# Reading a Binder Interface, One Replacement at a Time

The target is a plasmid stabilization protein from *Caulobacter*, and the binder is a small three-helix protein. Every structure here is a computer prediction, and every outcome is a score computed at the predicted interface; nothing has been measured in a lab.

Target sequence: MRRIRFSRRAKLDLIGIGDWIAKDRPCAARRFVEALVERTAGLSDNPELGPARPIYGAGIRGLSFPPYIILYRFSDLDVFIERVIHGARLPKNIR

Starting binder, the first baseline: SREGERRSLLPDFLTPLSDEEFERLVRRYERSRSGGRFAALLAEGTAEMEENMREQGYRKLTEKARRAFARGAALLAVEALREEEEAEQ

Predicted starting complex, target first:
């Protein structure tokens, strides 16, 4: 079972998402962020749940949590959550 | 604290804080031996947060959102201080 770790950029992403929702809906923001974090916990036993997304880098996979995509990589011991980005803000370019 | 134990289902940097809890946290670290380092980390984290939100396309930040970002920046500063202290051991 792999340990879940968050990069600094992923921490900023999650704080920003939570705070953005909470400015109008604080209880909903907490539930959303809790659900998102719980989704990442599922990667401990199933690190290949997200399809490969090499456009974001070698070894990068993306796990959907609409409207966001959780970008991560993993090793034998860890899952590294690299970013949590809004799907509408993904690069539009091919490759 | 007992409430902290119930909130620990989230990573520490996502701990929900009341206004009173946030003010107490900031005051505790500002008064510590690491107060100067805390202030620097808080300022750096605040700037980093604003740039990250702009990068994600959030164009107009309300004052309410900025106040909420200060809580996250403070939690990240605390986390960074703990990491620095552990590395010294």
């Amino acid at each position: 079972m792999r340990r879940i770790r968050f990069s600094r950029r992923a921490k900023l992403d999650l704080i920003g998402i939570g705070d953005w929702i909470a400015k109008d809906r604080p209880c909903a923001a907490r539930r959303f962020v809790e659900a998102l974090v719980e989704r990442t916990a599922g990667l401990s036993d199933n690190p290949e749940l997200g399809p490969a997304r090499p456009i974001y880098g070698a070894g990068i996979r993306g796990l959907s949590f609409p409207p966001y995509i959780i970008l991560y990589r993993f090793s034998d011991l860890d899952v590294f959550i690299e970013r949590v980005i809004h799907g509408a803000r993904l690069p539009k370019n091919i490759r | 604290s007992r409430e902290g134990e119930r909130r620990s289902l989230l990573p520490d940097f996502l701990t929900p804080l009341s206004d009173e809890e946030f003010e107490r946290l900031v005051r505790r670290y500002e008064r510590s031996r690491s107060g100067g380092r805390f202030a620097a980390l808080l300022a750096e984290g605040t700037a980093e947060m604003e740039e990250n939100m702009r990068e994600q396309g959030y164009r107009k930040l309300t004052e309410k959102a900025r106040r909420a970002f200060a809580r996250g920046a403070a939690l990240l500063a605390v986390e960074a201080l703990r990491e620095e202290e552990e590395a010294e051991q």

## 1. Tryptophan at position 48

Is binding to the target preserved with tryptophan in place of Glu48? No, it's predicted to be greatly reduced, and the baseline stays as it is. Glu48 is on the binder's second helix, where it forms a salt bridge with the target's Arg8 and rests against the target's Leu12. With tryptophan, the model no longer places the binder confidently on the target. A likely reason is charge: tryptophan is large and aromatic but has no negative charge to offer Arg8.

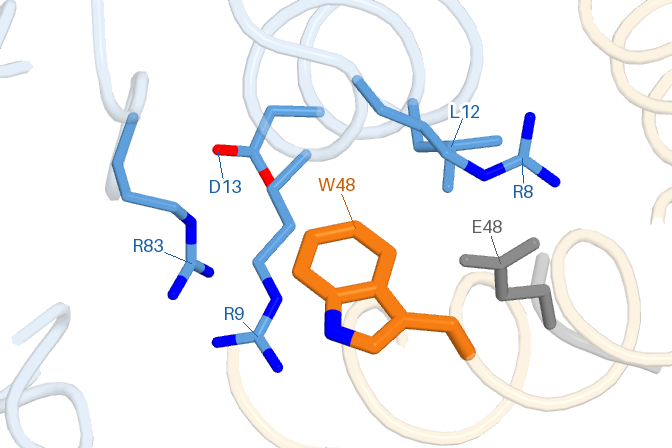
Tryptophan (orange) in place of Glu48 (gray), with the target's Arg8, Arg9, Leu12, Asp13 and Arg83 in blue. Each close-up shows one of several predicted models, with close polar atoms joined by dashes; the description keeps to bonds found in a majority of the models.

## 2. Leucine at position 11

Suppose leucine were introduced in place of Pro11. What would happen to the binder's hold on the target? It would probably weaken a great deal, so the baseline is kept. Pro11 lies in the loop ahead of the helices, against the target's Phe6 and Val37. The leucine design has no reliably predicted placement. Leucine is greasy too, so lost hydrophobicity is a poor explanation; proline's stiffness, which helps hold a loop in shape, may be what is missed.

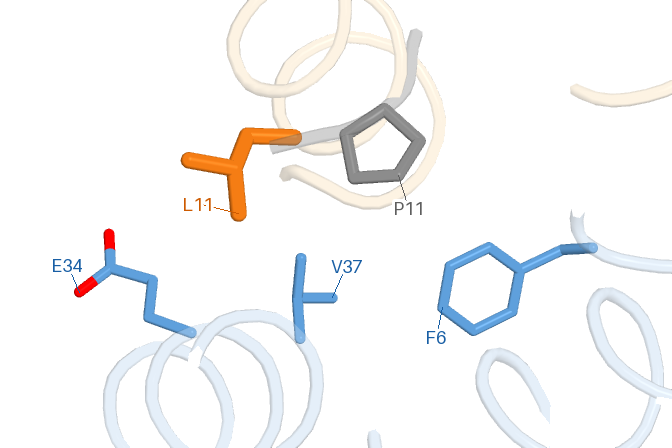
Leucine in place of Pro11, near the target's Phe6, Glu34 and Val37.

## 3. Glutamine at position 76

Would glutamine in place of Leu76 help or hurt the interaction with the target? Hurt, and badly, according to the prediction; the baseline is unchanged. Leu76, on the third helix, covers the target's Ile15 and the side chain of its Lys11. Once glutamine takes over, the modelled complex loses its well-defined arrangement. Glutamine is about as long as leucine but polar, which probably makes it a poor neighbor for Ile15.

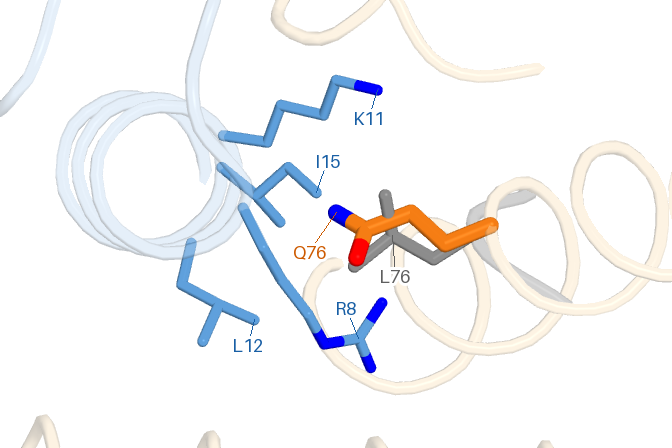
Glutamine in place of Leu76, with the variant laid onto the earlier design's pose and the target's Arg8, Lys11, Leu12 and Ile15 shown.

## 4. Isoleucine at position 10

Is isoleucine in place of Leu10 likely to make the binder stickier toward the target? No, its stickiness is predicted to be about the same, and the baseline carries on without it. Leu10 is a loop residue that touches the target's Glu34 and Val37. Isoleucine keeps the contact with Glu34 but loses the one with Val37. The two side chains are equally greasy and the same size, which may be why the swap matters so little.

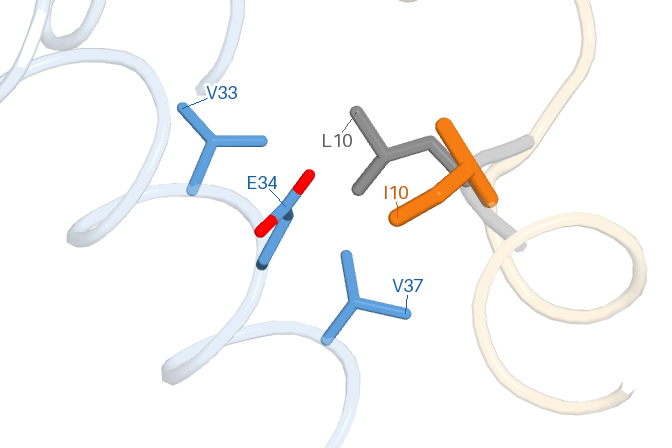
Isoleucine in place of Leu10, beside the target's Val33, Glu34 and Val37.

## 5. Valine at position 49

Rate valine in place of Met49: helps, hurts, or neutral? Helps, by a plain margin in the prediction, so this design becomes the new baseline. Met49, on the second helix, reaches the target's Leu12 and Ile15, while the shorter valine touches only Ile15. Elsewhere, the binder's Phe69 gains a contact with the target's Gly16, and Glu48 no longer lies against Arg8 but keeps its salt bridge there. Valine is stiffer than methionine, so it may lose less freedom on binding.

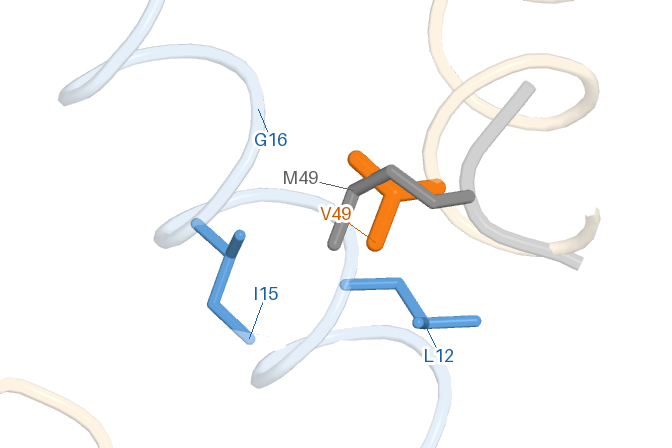
Valine in place of Met49, with the target's Leu12, Ile15 and Gly16.

## 6. Leucine at position 45

Is binding to the target preserved with leucine in place of Gly45? No, it's predicted to be reduced, and the valine design remains the baseline. Gly45, on the second helix, only grazes the target's Arg8 and Leu12. Leucine settles onto Leu12, and Val49 now reaches it too. The binder's Glu55 also gains a salt bridge with the target's Arg83, and the side chain of Gln56 gains a hydrogen bond to the backbone of His86. Against that, Leu10 loses Val37 and Asn52 loses its contact with Leu12. This tally doesn't explain the decline, though extra bulk where glycine had none may disturb the fit.

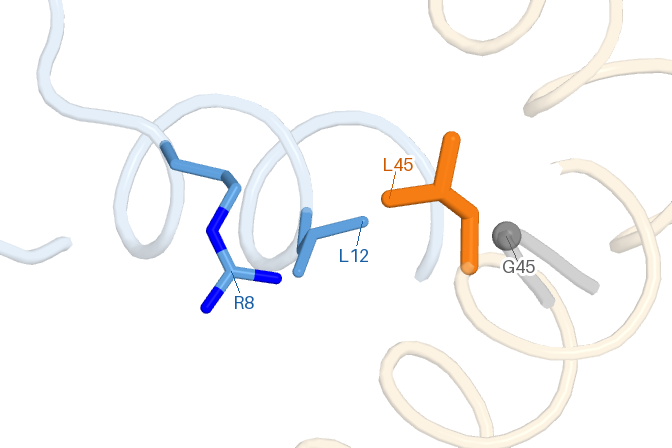
Leucine in place of Gly45, near the target's Arg8 and Leu12.

## 7. Tyrosine at position 10 with serine at position 76

Suppose tyrosine in place of Leu10 and serine in place of Leu76 were introduced together. What would happen to binding? It would be expected to weaken severely, and the baseline is retained. In the baseline, Leu10 lies against the target's Val33, Glu34 and Val37, while Leu76 covers Lys11 and Ile15. With both replaced, no dependable arrangement is predicted. Serine is small and polar, so it can't fill leucine's greasy role, but the pair was tested together and the damage can't be assigned to either change.

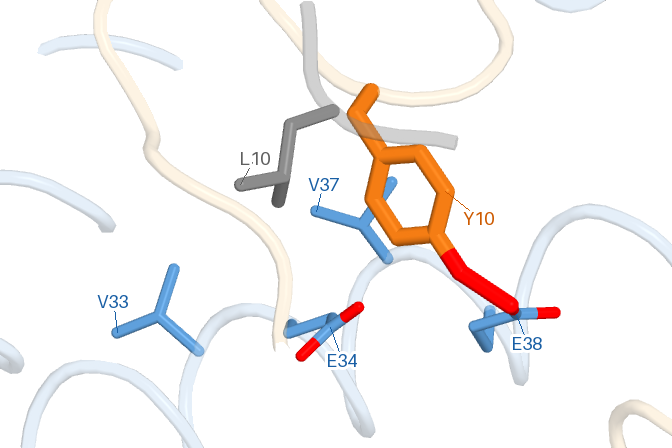
Tyrosine in place of Leu10, with the target's Val33, Glu34, Val37 and Glu38.

## 8. Histidine at position 53

Would histidine in place of Met53 help or hurt the interaction with the target? Hurt, the prediction says, and the baseline holds. Met53, on the second helix, lies against the target's Gly16, Ile17 and Trp20. Histidine keeps only a faint touch on Trp20. In the loop, Leu10 loses Val37, Leu14 loses Val33 and Pro16 loses Arg30. Histidine is more polar than methionine, which likely suits this mostly greasy patch less well.

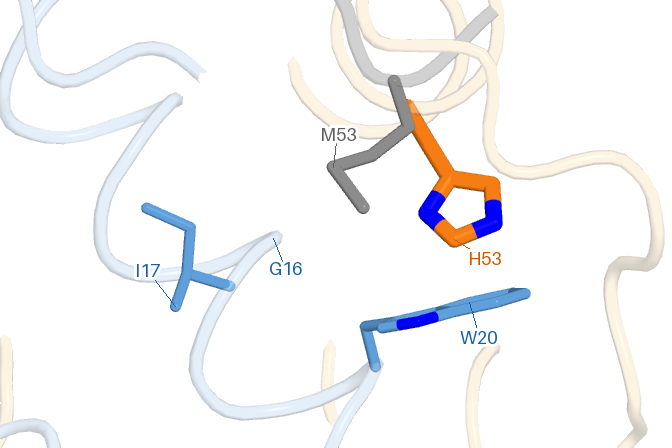
Histidine in place of Met53, with the target's Gly16, Ile17 and Trp20.

## 9. Histidine at position 49

Is histidine in place of Val49 likely to make the binder stickier toward the target? No, it's predicted to be less sticky, and valine stays in the baseline. Histidine actually touches more than valine does, meeting the target's Leu12 as well as Ile15. Leu76 also gains Leu12, while Phe69 loses Gly16. More contacts don't mean a better score here, perhaps because a polar ring is a weaker match for two greasy side chains.

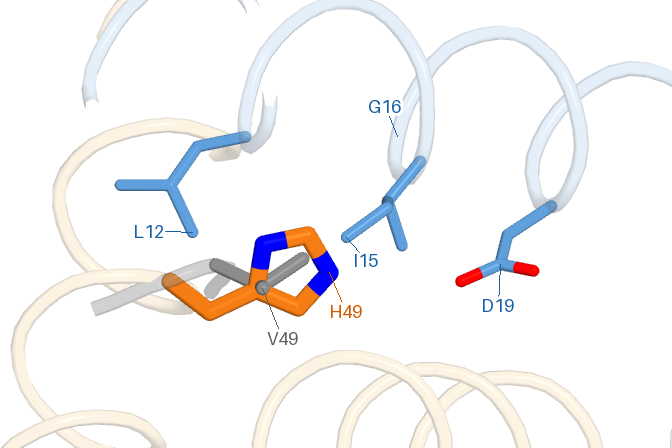
Histidine in place of Val49, with the target's Leu12, Ile15, Gly16 and Asp19.

## 10. Aspartate at position 52

Rate aspartate in place of Asn52: helps, hurts, or neutral? Hurts, with a large predicted loss, so the baseline doesn't move. Asn52, on the second helix, hydrogen-bonds to the target's Arg9 and Asp13 and rests on Leu12. The aspartate design has no trustworthy predicted placement. Aspartate is nearly the same size as asparagine but negatively charged, so it probably repels Asp13.

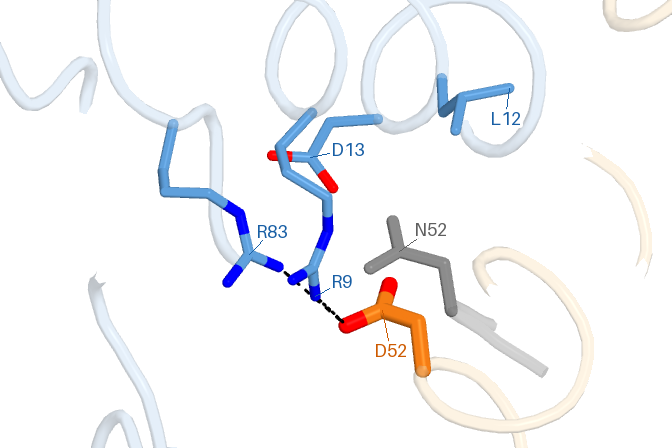
Aspartate in place of Asn52, with the target's Arg9, Leu12, Asp13 and Arg83.

## 11. Methionine at position 52

Is binding to the target preserved with methionine in place of Asn52? No, it's predicted to be much reduced, and the baseline keeps its asparagine. That residue's hydrogen bonds to the target's Arg9 and Asp13 are at stake again, along with its contact with Leu12. As with aspartate, the model can't settle on a placement. Methionine might suit Leu12, but its greasy side chain is a poor replacement for asparagine's hydrogen bonds.

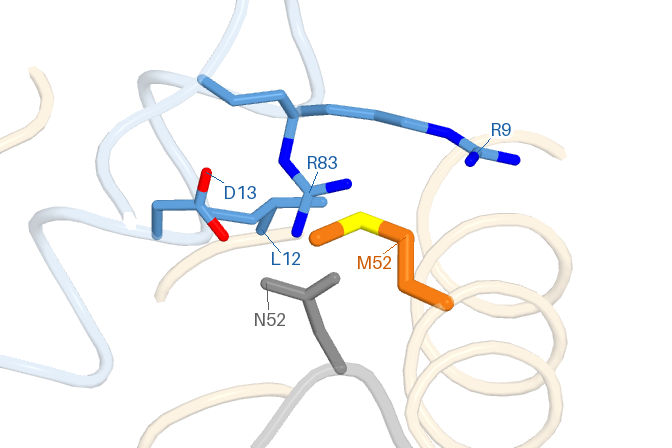
Methionine in place of Asn52, with the target's Arg9, Leu12, Asp13 and Arg83.

## 12. Leucine at position 49 with phenylalanine at position 61

Suppose leucine in place of Val49 and phenylalanine in place of Leu61 were introduced together. What would happen to binding? It would likely improve, and this pair becomes the new baseline. Leu49 touches both Leu12 and Ile15 of the target, where valine met only Ile15. Leu61, a loop residue, had rested on the target's Trp20; Phe61 has no lasting contact. Lys64 also lets go of the target's Lys23, and Phe69 loses Gly16. Leucine's longer greasy side chain may account for the gain, but the two changes were never separated.

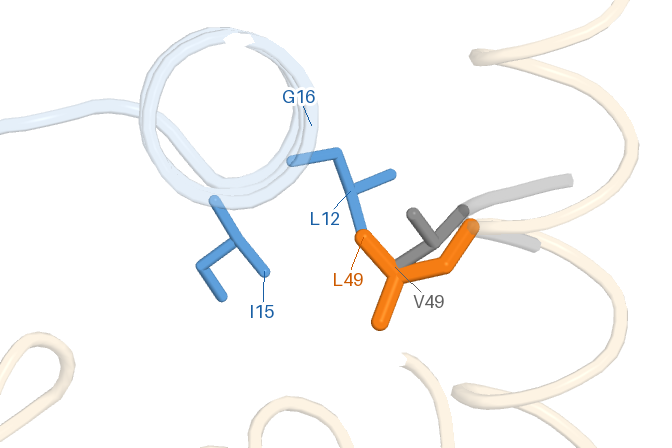
Leucine in place of Val49, with the target's Leu12, Ile15 and Gly16.

## 13. Isoleucine at position 76

Would isoleucine in place of Leu76 help or hurt the interaction with the target? Hurt, by prediction, and the baseline keeps leucine. Both side chains lie against the target's Lys11 and Ile15, so the contacts don't explain the drop. The two are equal in size and greasiness and differ only in where they branch, which suggests that shape matters here.

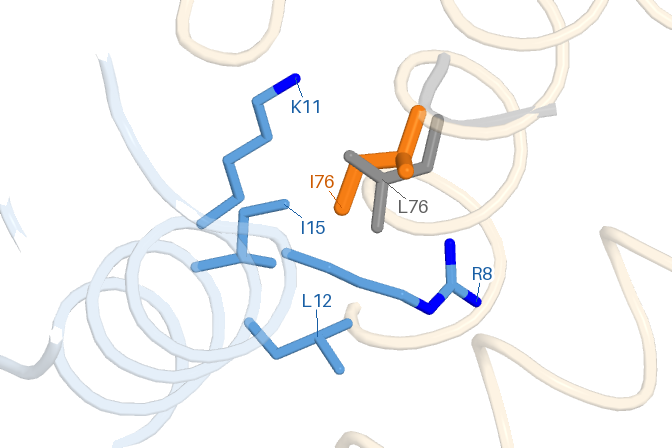
Isoleucine in place of Leu76, with the target's Arg8, Lys11, Leu12 and Ile15.

## 14. Tryptophan at position 48, on the newer baseline

Is tryptophan in place of Glu48 likely to make the binder stickier toward the target, now that positions 49 and 61 have changed? No, it's predicted to be far less sticky, and the baseline stands. Glu48 still pairs with the target's Arg8 and touches Leu12, and the tryptophan design again lacks a convincing placement. Losing the negative charge opposite Arg8 remains the likeliest reason.

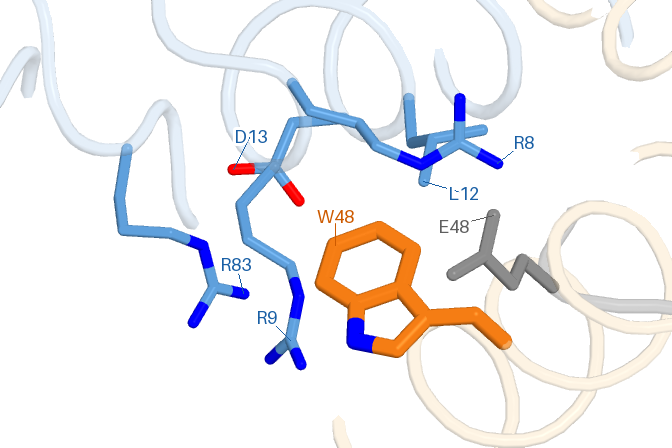
Tryptophan in place of Glu48 on the newer baseline, with the target's Arg8, Arg9, Leu12, Asp13 and Arg83.

## 15. Serine at position 65

Rate serine in place of Ala65: helps, hurts, or neutral? Helps, with a large predicted gain, and the serine design becomes the baseline. Ala65, on the third helix, has no lasting contact with the target, and serine only brushes Lys23. So slight a touch doesn't explain so large a gain, and the cause stays open.

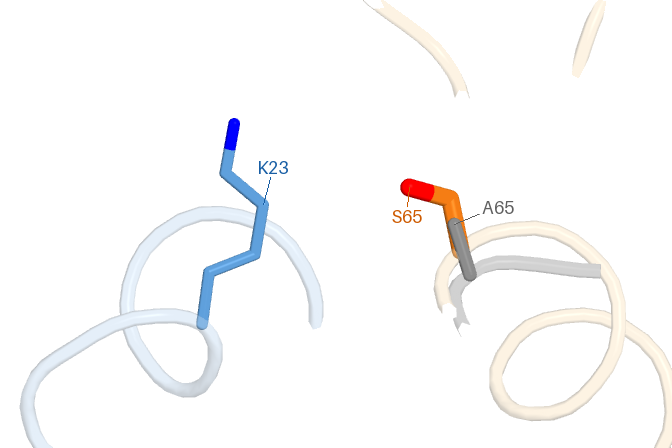
Serine in place of Ala65, with the target's Lys23.

## 16. Phenylalanine at position 52

Is binding to the target preserved with phenylalanine in place of Asn52? No, a large loss is predicted, and the baseline is unchanged. Phenylalanine lies against the target's Gly16, giving up the hydrogen bonds to Arg9 and Asp13 and the contact with Leu12. Gln56 loses its own hydrogen bond to Asp13 as well. A bulky ring that can't replace asparagine's hydrogen bonds is the probable problem.

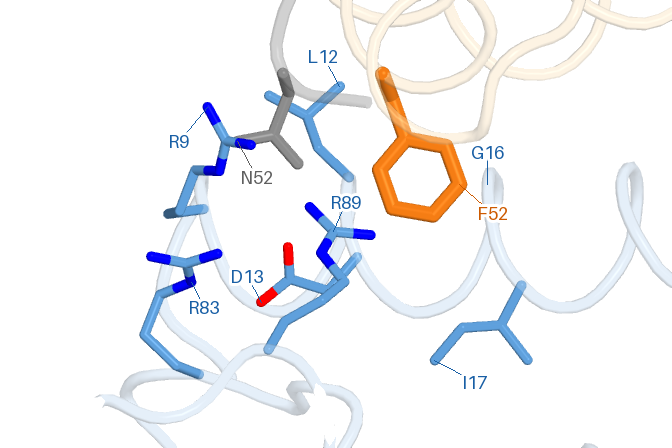
Phenylalanine in place of Asn52, with the target's Arg9, Leu12, Asp13, Gly16, Ile17, Arg83 and Arg89.

## The best design

The best design overall is the one with Ser65, which also carries Leu49 and Phe61. It is predicted to be far better than the starting design.

Final binder: SREGERRSLLPDFLTPLSDEEFERLVRRYERSRSGGRFAALLAEGTAELEENMREQGYRKFTEKSRRAFARGAALLAVEALREEEEAEQ

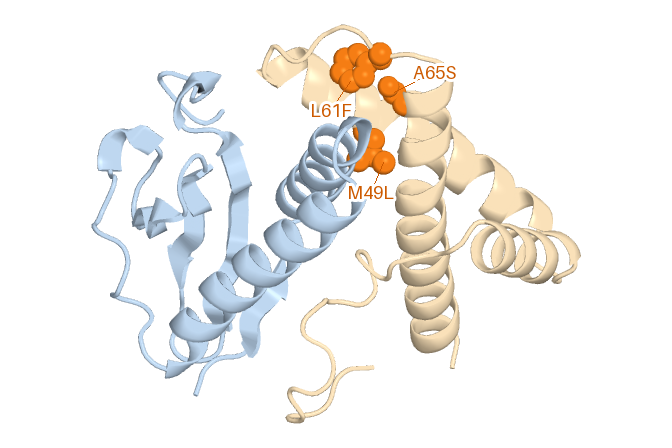
The whole final complex, target in pale blue and binder in pale orange, with the side chains that differ from the starting design as orange spheres.

## What this target wants from a binder

The predictions favor a second helix that alternates between greasy and polar contacts. Position 49 faces Leu12 and Ile15 and favors a greasy side chain: valine scores better than methionine or histidine, and leucine better still, though it arrived together with Phe61. Position 48 needs a negative charge for Arg8, and tryptophan fails there twice. Position 52 favors asparagine, which is uncharged and hydrogen-bonds to Arg9 and Asp13; aspartate, methionine and phenylalanine all do far worse. At position 53, methionine is favored over histidine, and at position 45, glycine over leucine.

On the third helix, position 76 wants leucine itself. Glutamine is far worse and even isoleucine is worse, while serine failed only alongside another change. In the loop, position 11 favors proline over leucine. Position 10 accepts leucine or isoleucine about equally, and tyrosine there was never tested alone.

The things to avoid are losing the charge opposite Arg8, losing the hydrogen bonds at position 52, and putting polar groups against Ile15. Counting contacts is also a poor guide: leucine at position 45 and histidine at 49 both add some and score worse, while serine at 65 adds almost none and scores far better.